Improving a Minibinder Against a Bacillaceae Recombinase Domain

The starting design is a 94-residue minibinder. Its target is a resolvase/invertase-type recombinase catalytic domain-containing protein from Bacillaceae, possibly just one domain of it.

Target sequence: MQCVAYMRTASKNHADEQLKMQKEVIKDFISEKDWELTCVYSDISSGIDKNKNLKLMIEDARQGKFDIIVTTEPSRLFRNSGLSYEIRNLCSMSKTHIVTVDNRINTIQNHDDKLLSICSLFYEQEAEIRSQRIKAGIKHSKKHAVNQINR

Starting design: KSLKEELNELLESLREAVEDLVKNDDLDAESMEKEFVEILADYREKFEEMIKDDPDTEELEDEFDDFKTNITFDFAIVYLEREEKEKKKKKKKQ

A model of the two together, with the target as the first chain:
Amino acid sequence: MQCVAYMRTASKNHADEQLKMQKEVIKDFISEKDWELTCVYSDISSGIDKNKNLKLMIEDARQGKFDIIVTTEPSRLFRNSGLSYEIRNLCSMSKTHIVTVDNRINTIQNHDDKLLSICSLFYEQEAEIRSQRIKAGIKHSKKHAVNQINR
Amino acid sequence: KSLKEELNELLESLREAVEDLVKNDDLDAESMEKEFVEILADYREKFEEMIKDDPDTEELEDEFDDFKTNITFDFAIVYLEREEKEKKKKKKKQ
């Protein structure tokens, strides 16, 4: 099977070090598999077109250029709701697999993509609750300070 | 105490809240879902309050969002197992 690595960091000042650490972790993980690492994609989450290489990777996956996306953890892929939807569709329509080194995601072992779908739903529900609280003028919850926020 | 230290404490508190939630065997999946989503909303508000006066928070925001994403997958695994058990109980009784 052919795999690619995806890495992402928010830190512009330490980007090289952060991306290098992720790459080494991913390479060590792959070294125990019968997989060929064919490409590495990375993004820095600041500046212009911070999702440029993620988008390129998604398109390459749609073209069937590789079988597996490897990242250190889910947060590298699942931060933007629009692109998260496209990544989930890769699993269901293109038979591209997602595997994280931390073992939170392994679509090779689990053929059901319910896990990816439900996480997206939780984020939508959270956003709705927060929107309703703002509309009602309720900025505090039962569990946090009520000092200066409540109007 | 630094904002990084405050963030670490906030994230540890979030992890503990989610652990307590998933360990509660008395909750059905619907109640677990509702409580989890409220925890996410509450902690996002706590985080926003923590950083409200600091102009350079991009790395802290990234760290909070990364942690939230990862803990959500941890919760989702338990949630789906419980939901599946409830569906099997419904099928047997119908």
């Amino acid at each position: 099977m052919q795999c690619v690595a995806y890495m992402r960091t928010a830190s512009k000042n330490h980007a090289d070090e952060q991306l290098k650490m992720q790459k080494e972790v991913i390479k060590d993980f792959i070294s125990e598999k019968d997989w060929e690492l064919t490409c590495v994609y990375s993004d820095i989450s600041s500046g212009i077109d911070k999702n440029k290489n993620l988008k390129l990777m998604i398109e390459d996956a749609r073209q069937g250029k590789f079988d597996i996306i490897v990242t250190t953890e889910p947060s590298r892929l699942f931060r933007n709701s629009g692109l998260s939807y496209e990544i989930r569709n890769l699993c269901s329509m293109s038979k591209t697999h997602i595997v994280t080194v931390d073992n939170r995601i392994n679509t090779i072992q689990n053929h059901d993509d319910k896990l990816l779908s439900i996480c997206s739903l939780f984020y939508e529900q959270e956003a709705e609750i927060r929107s309703q609280r703002i509309k009602a003028g309720i900025k505090h919850s039962k569990k946090h300070a009520v000092n200066q926020i409540n109007r | 105490k630094s904002l990084k230290e405050e963030l670490n404490e906030l994230l540890e508190s979030l992890r503990e809240a989610v652990e307590d939630l998933v360990k509660n065997d008395d909750l059905d999946a619907e109640s677990m879902e509702k409580e989890f989503v409220e925890i996410l909303a509450d902690y996002r508000e706590k985080f926003e309050e923590m950083i409200k006066d600091d102009p350079d928070t991009e790395e802290l925001e990234d760290e909070f969002d990364d942690f939230k994403t990862n803990i959500t997958f941890d919760f989702a695994i338990v949630y789906l197992e419980r939901e599946e058990k409830e569906k099997k109980k419904k099928k047997k009784k119908q």

The binder's second helix lies along the target helix carrying Phe122, Glu126 and Arg130. Its third helix runs from the target's Ser11 loop, past Pro74, to Leu115 and Ile118. All structures and binding outcomes here come from computation, with nothing measured in the lab. Each mutant makes replacements in the baseline, meaning the best binder so far, and is compared with it.

1. Problem: After replacing arginine 44 with asparagine, phenylalanine 73 with tyrosine and leucine 80 with isoleucine, does predicted binding go down? Solution: Yes, it goes down. Tyr73 keeps most of Phe73's hydrophobic target neighbours but loses Phe78, perhaps because its hydroxyl suits that pocket poorly. Asn44 adds a hydrogen bond to target Glu126, while binder Lys68 loses its salt bridge there. Ile80 packs as Leu80 does.

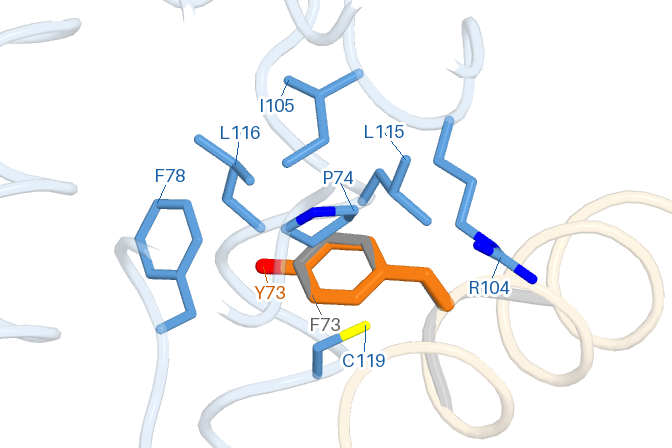
Phenylalanine 73 (gray) to tyrosine (orange), with target residues in blue, including Pro74, Phe78 and Leu115. In every panel, a dashed line is a polar contact in that particular model; the description keeps to bonds found in a majority of the models.

2. Problem: Is predicted binding enhanced by leucine 40 to alanine, arginine 44 to leucine and phenylalanine 75 to lysine? Solution: No, it is greatly diminished. Positions 40 and 44 let go of target Glu126 and Arg130, and the binder shifts. Lys75 still touches target Phe122, but a charged chain is probably a poor substitute for an aromatic partner. Any of the three could be responsible.

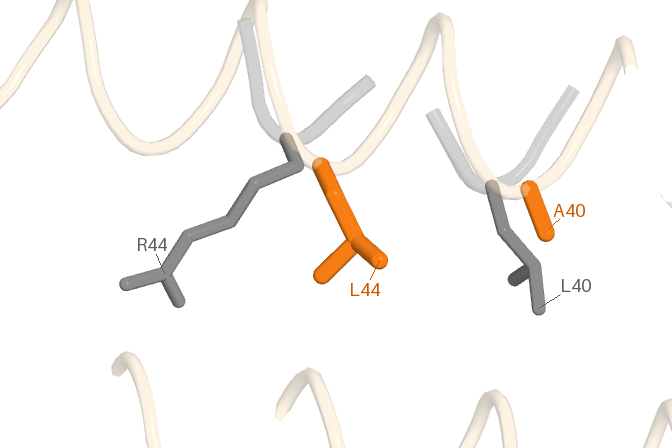
Arginine 44 to leucine and leucine 40 to alanine, with the old binder laid onto the new pose.

3. Problem: Is aspartate 65 to glutamate worth synthesizing for tighter binding? Solution: Probably not; predicted binding looks unchanged. The longer acid still rests against target Arg79 but loses the salt bridge, suggesting that this pairing is dispensable.

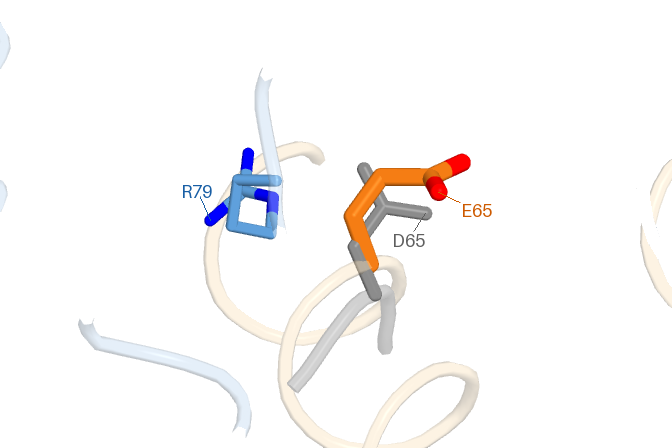
Aspartate 65 to glutamate, beside target Arg79.

4. Problem: Is phenylalanine 36 to valine a predicted gain or loss? Solution: Seemingly neither. Valine still reaches target Phe122, so this second-helix position appears not to need a ring.

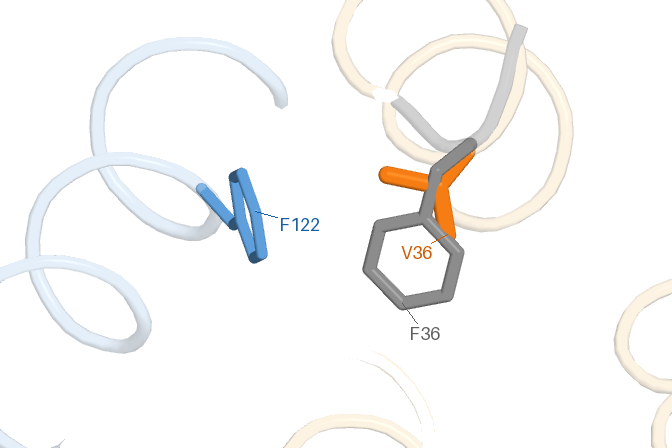
Phenylalanine 36 to valine, beside target Phe122.

5. Problem: Alanine 41 to glutamate, glutamate 45 to histidine and phenylalanine 73 to leucine: good idea or bad? Solution: Bad; predicted binding drops sharply. Glu41 forms salt bridges with target Arg130 and Arg133 but sits near the like-charged Glu126, and His45 loses the bridge to Arg133. Leu73 no longer reaches target Phe78, Ile105 or Leu116, so an underfilled pocket may contribute.

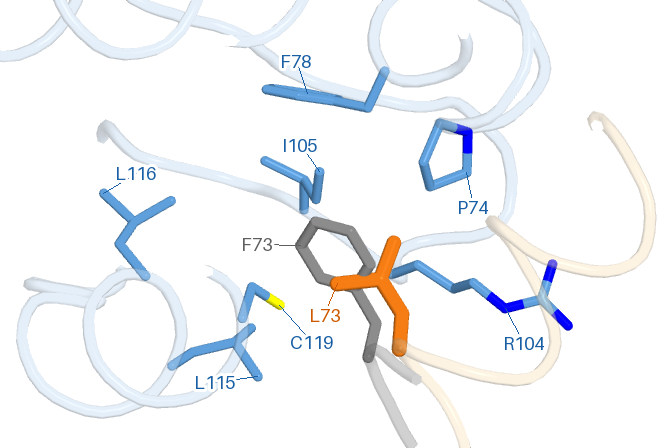
Phenylalanine 73 to leucine, among target Pro74, Phe78, Ile105, Leu115 and Leu116.

6. Problem: Do glutamate 33 to asparagine, glutamate 45 to asparagine and aspartate 65 to glutamate undermine the baseline? Solution: No, the mutant is predicted to keep pace. Asn33 retains the hydrogen bond to target Gln125, Asn45 trades a salt bridge with target Arg133 for a hydrogen bond, and Glu65 only grazes target Arg79. The binder shifts, taking positions 33, 36 and 37 off target Phe122, so the second helix seems to have some freedom.

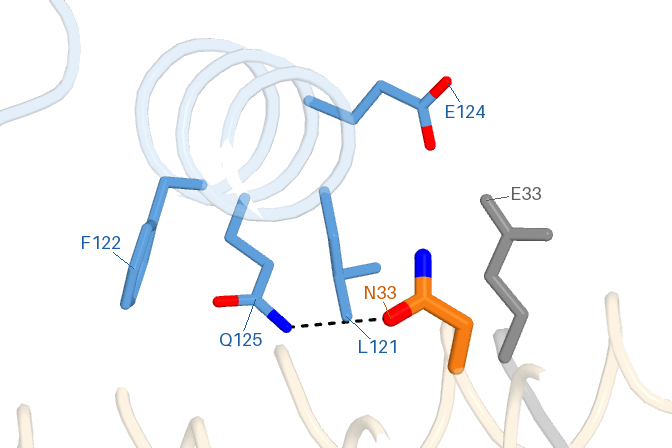
Glutamate 33 to asparagine, near target Phe122 and Gln125.

7. Problem: After valine 37 to isoleucine, does predicted binding fall? Solution: No, it stays level. Both branched side chains lie against target Phe122, Gln125, Glu126 and Ile129, and the extra carbon finds no new partner.

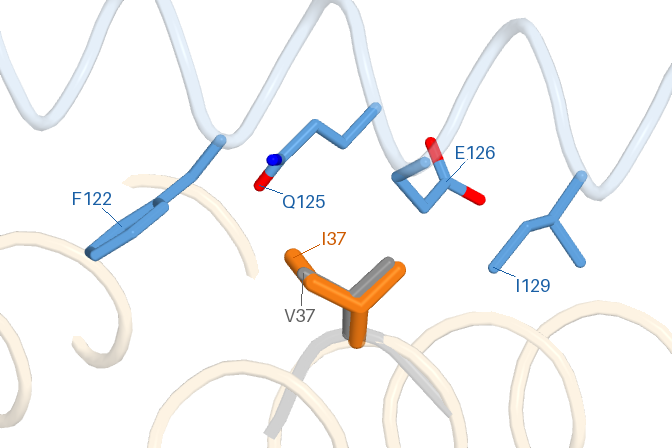
Valine 37 to isoleucine, with target Phe122, Gln125, Glu126 and Ile129.

8. Problem: Do glutamate 58 to lysine, phenylalanine 73 to methionine and aspartate 74 to glycine enhance predicted binding? Solution: No, it is greatly diminished. The mutant cannot be placed reliably on the target, so its contacts are unknown. Glu58 only brushes target Ser46 in the baseline, making the loss of the Phe73 ring and of Asp74's salt bridge to target Arg104 likelier causes. Glycine may also loosen the helix.

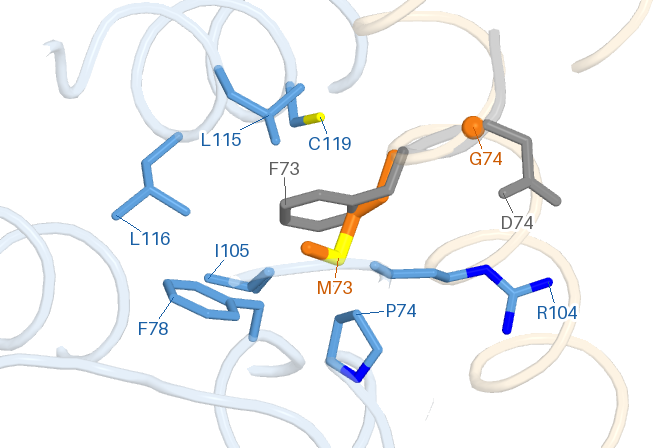
Phenylalanine 73 to methionine and aspartate 74 to glycine, laid onto the baseline pose near target Phe78, Arg104 and Leu115.

9. Problem: Is glutamate 59 to arginine worth making for tighter binding? Solution: Probably not; expected binding is about the same. Contact with target Ser11 becomes faint, and the tolerated charge reversal suggests that this edge position contributes little.

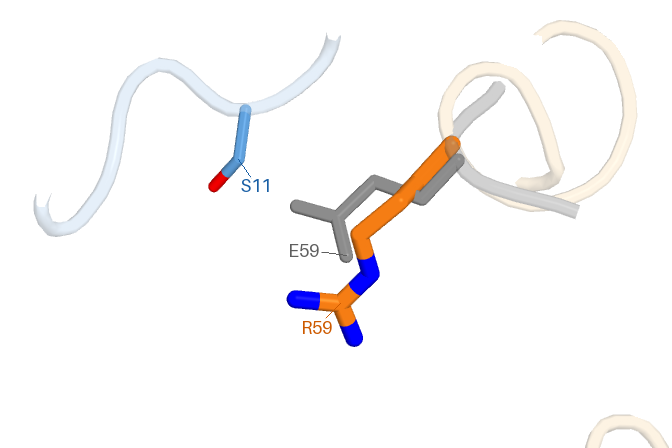
Glutamate 59 to arginine, near target Ser11.

10. Problem: Are glutamate 33 to arginine, glutamate 48 to glutamine and lysine 68 to glutamate together a gain or a loss? Solution: Seemingly a wash, by prediction. Arg33 preserves the contacts with target Phe122 and Gln125. Gln48 gives up the salt bridge to target Arg130, and Glu68 faces target Glu126 with like charge instead of pairing with it. These charges appear negotiable, though effects could cancel.

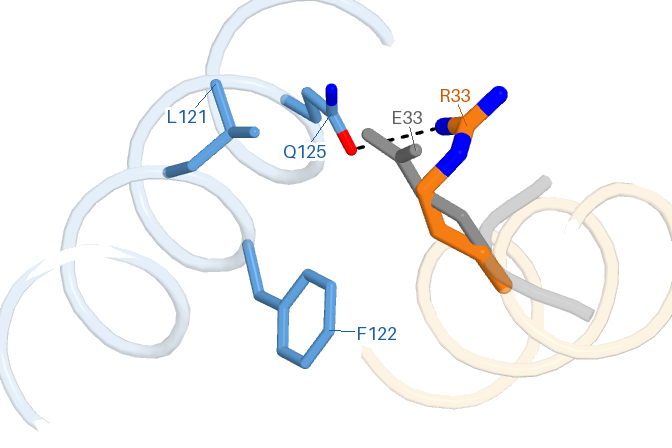
Glutamate 33 to arginine, with target Leu121, Phe122 and Gln125.

11. Problem: Threonine 72 to arginine: good idea or bad? Solution: Good; predicted affinity rises, and this mutant becomes the baseline. Arg72, in the third helix, gives up target Cys119, keeps Phe122 and Tyr123, and adds a salt bridge to Glu126. Its long chain probably helps by lying against the rings while delivering positive charge to the acid.

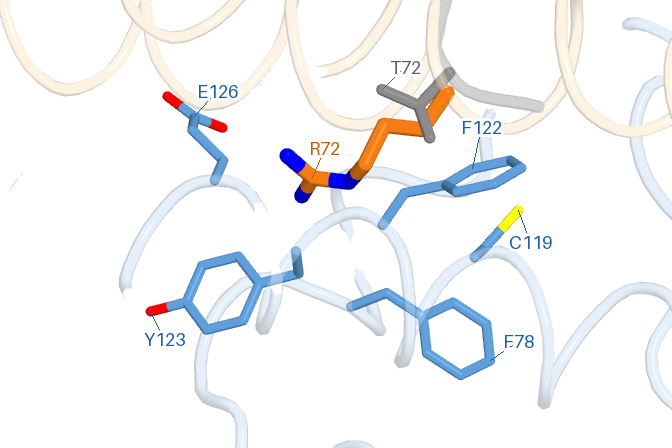
Threonine 72 to arginine, with target Cys119, Phe122, Tyr123 and Glu126.

12. Problem: Do glutamate 38 to lysine, alanine 76 to isoleucine and tyrosine 79 to phenylalanine undermine the baseline? Solution: Yes, they are predicted to weaken it. Lys38 loses only faint contacts. Ile76 presses on target Leu115, Ile118, Cys119 and Phe122, which alanine merely skims, but binder Phe79 and Arg72 both lose Phe122. The added bulk may push its neighbours away.

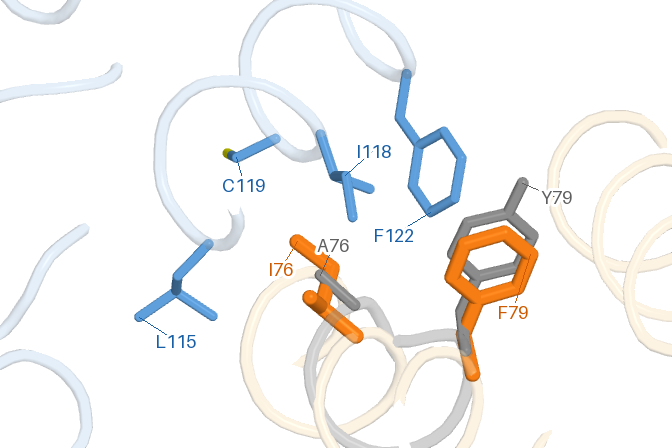
Alanine 76 to isoleucine and tyrosine 79 to phenylalanine, with target Leu115, Ile118, Cys119 and Phe122.

13. Problem: After glutamate 45 to isoleucine, phenylalanine 73 to histidine and tyrosine 79 to phenylalanine, does predicted binding go down? Solution: Yes, steeply. Ile45 touches target Arg133 without a salt bridge, and Phe79 keeps tyrosine's partners. His73 loses target Arg104, Leu115 and Leu116, and a smaller, polar ring plausibly fits this hydrophobic pocket badly.

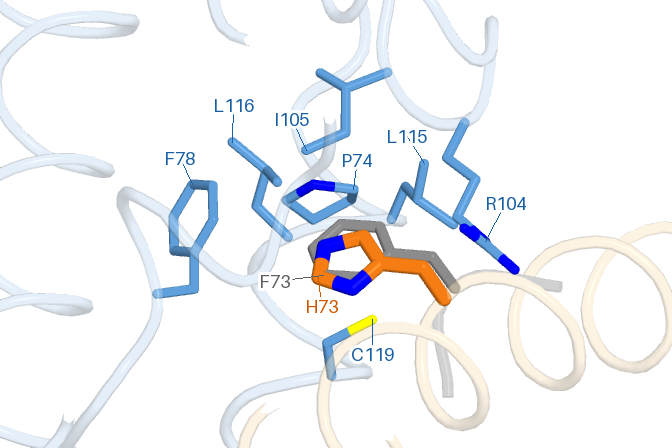
Phenylalanine 73 to histidine, among target Phe78, Arg104, Leu115 and Leu116.

14. Problem: Is predicted binding enhanced by glutamate 33 to asparagine, glutamate 38 to leucine and glutamate 48 to tryptophan? Solution: No, it is essentially unaltered. Asn33 keeps the hydrogen bond to target Gln125, Leu38 grazes target Gln132, and Trp48 loses the bridge to target Arg130 without finding a steady partner. The second helix again slides off target Phe122 at little apparent cost.

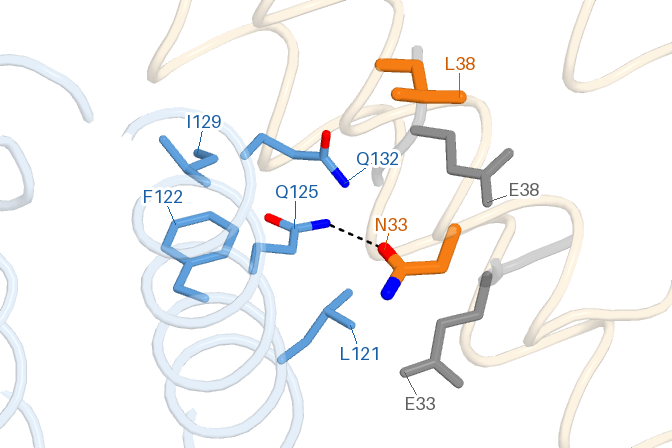
Glutamate 33 to asparagine and glutamate 38 to leucine, near target Phe122, Gln125, Ile129 and Gln132.

15. Problem: Is a mutant with valine 37 to isoleucine, aspartate 65 to glutamate and asparagine 70 to leucine worth synthesizing? Solution: Likely yes; predicted binding improves, and it becomes the baseline. Ile37 adds contact with target Glu126, while position 65 still only brushes target Arg79. Leu70 gives up hydrogen bonds to target Glu73, Ser75 and Arg104, and instead nestles against Glu73, Pro74 and Arg104. Since the other two replacements are neutral alone on the earlier baseline, this nonpolar packing may explain the gain, though Leu70 is never tested alone.

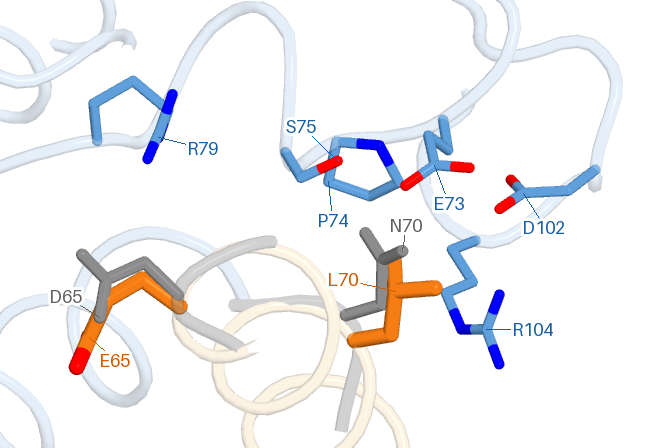
Asparagine 70 to leucine and aspartate 65 to glutamate, with target Glu73, Pro74, Ser75, Arg79 and Arg104.

The best design overall carries Ile37, Glu65, Leu70 and Arg72. It is predicted to bind far better than the start, with a confidently modelled interface.

Final design: KSLKEELNELLESLREAVEDLVKNDDLDAESMEKEFIEILADYREKFEEMIKDDPDTEELEDEFEDFKTLIRFDFAIVYLEREEKEKKKKKKKQ

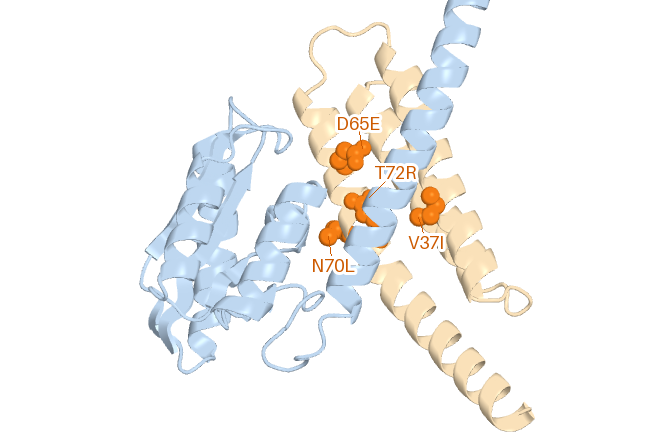
The final complex, with the target pale blue, the binder pale orange and side chains that differ from the start as orange spheres.

The predictions favor an interface centered on the binder's third helix. They favor phenylalanine at 73, in the target pocket of Pro74, Phe78, Ile105, Leu115, Leu116 and Cys119; every mutant replacing it fares worse, though each also carries other changes. They favor a long, positive side chain at 72, reaching past target Phe122 and Tyr123 to Glu126, and probably leucine at 70 against target Pro74. Binder Asp62 and Asp66, both untested, pair with the target's arginine cluster at 8, 76 and 79, and Asp74 pairs with target Arg104.

Binder positions 33, 36, 37, 48, 59 and 65 tolerate the alternatives tried. On less direct evidence, the predictions favor keeping Leu40, Arg44, Phe75 and Tyr79, and avoiding bulk at 76, glycine at 74, and anything smaller or more polar than phenylalanine at 73.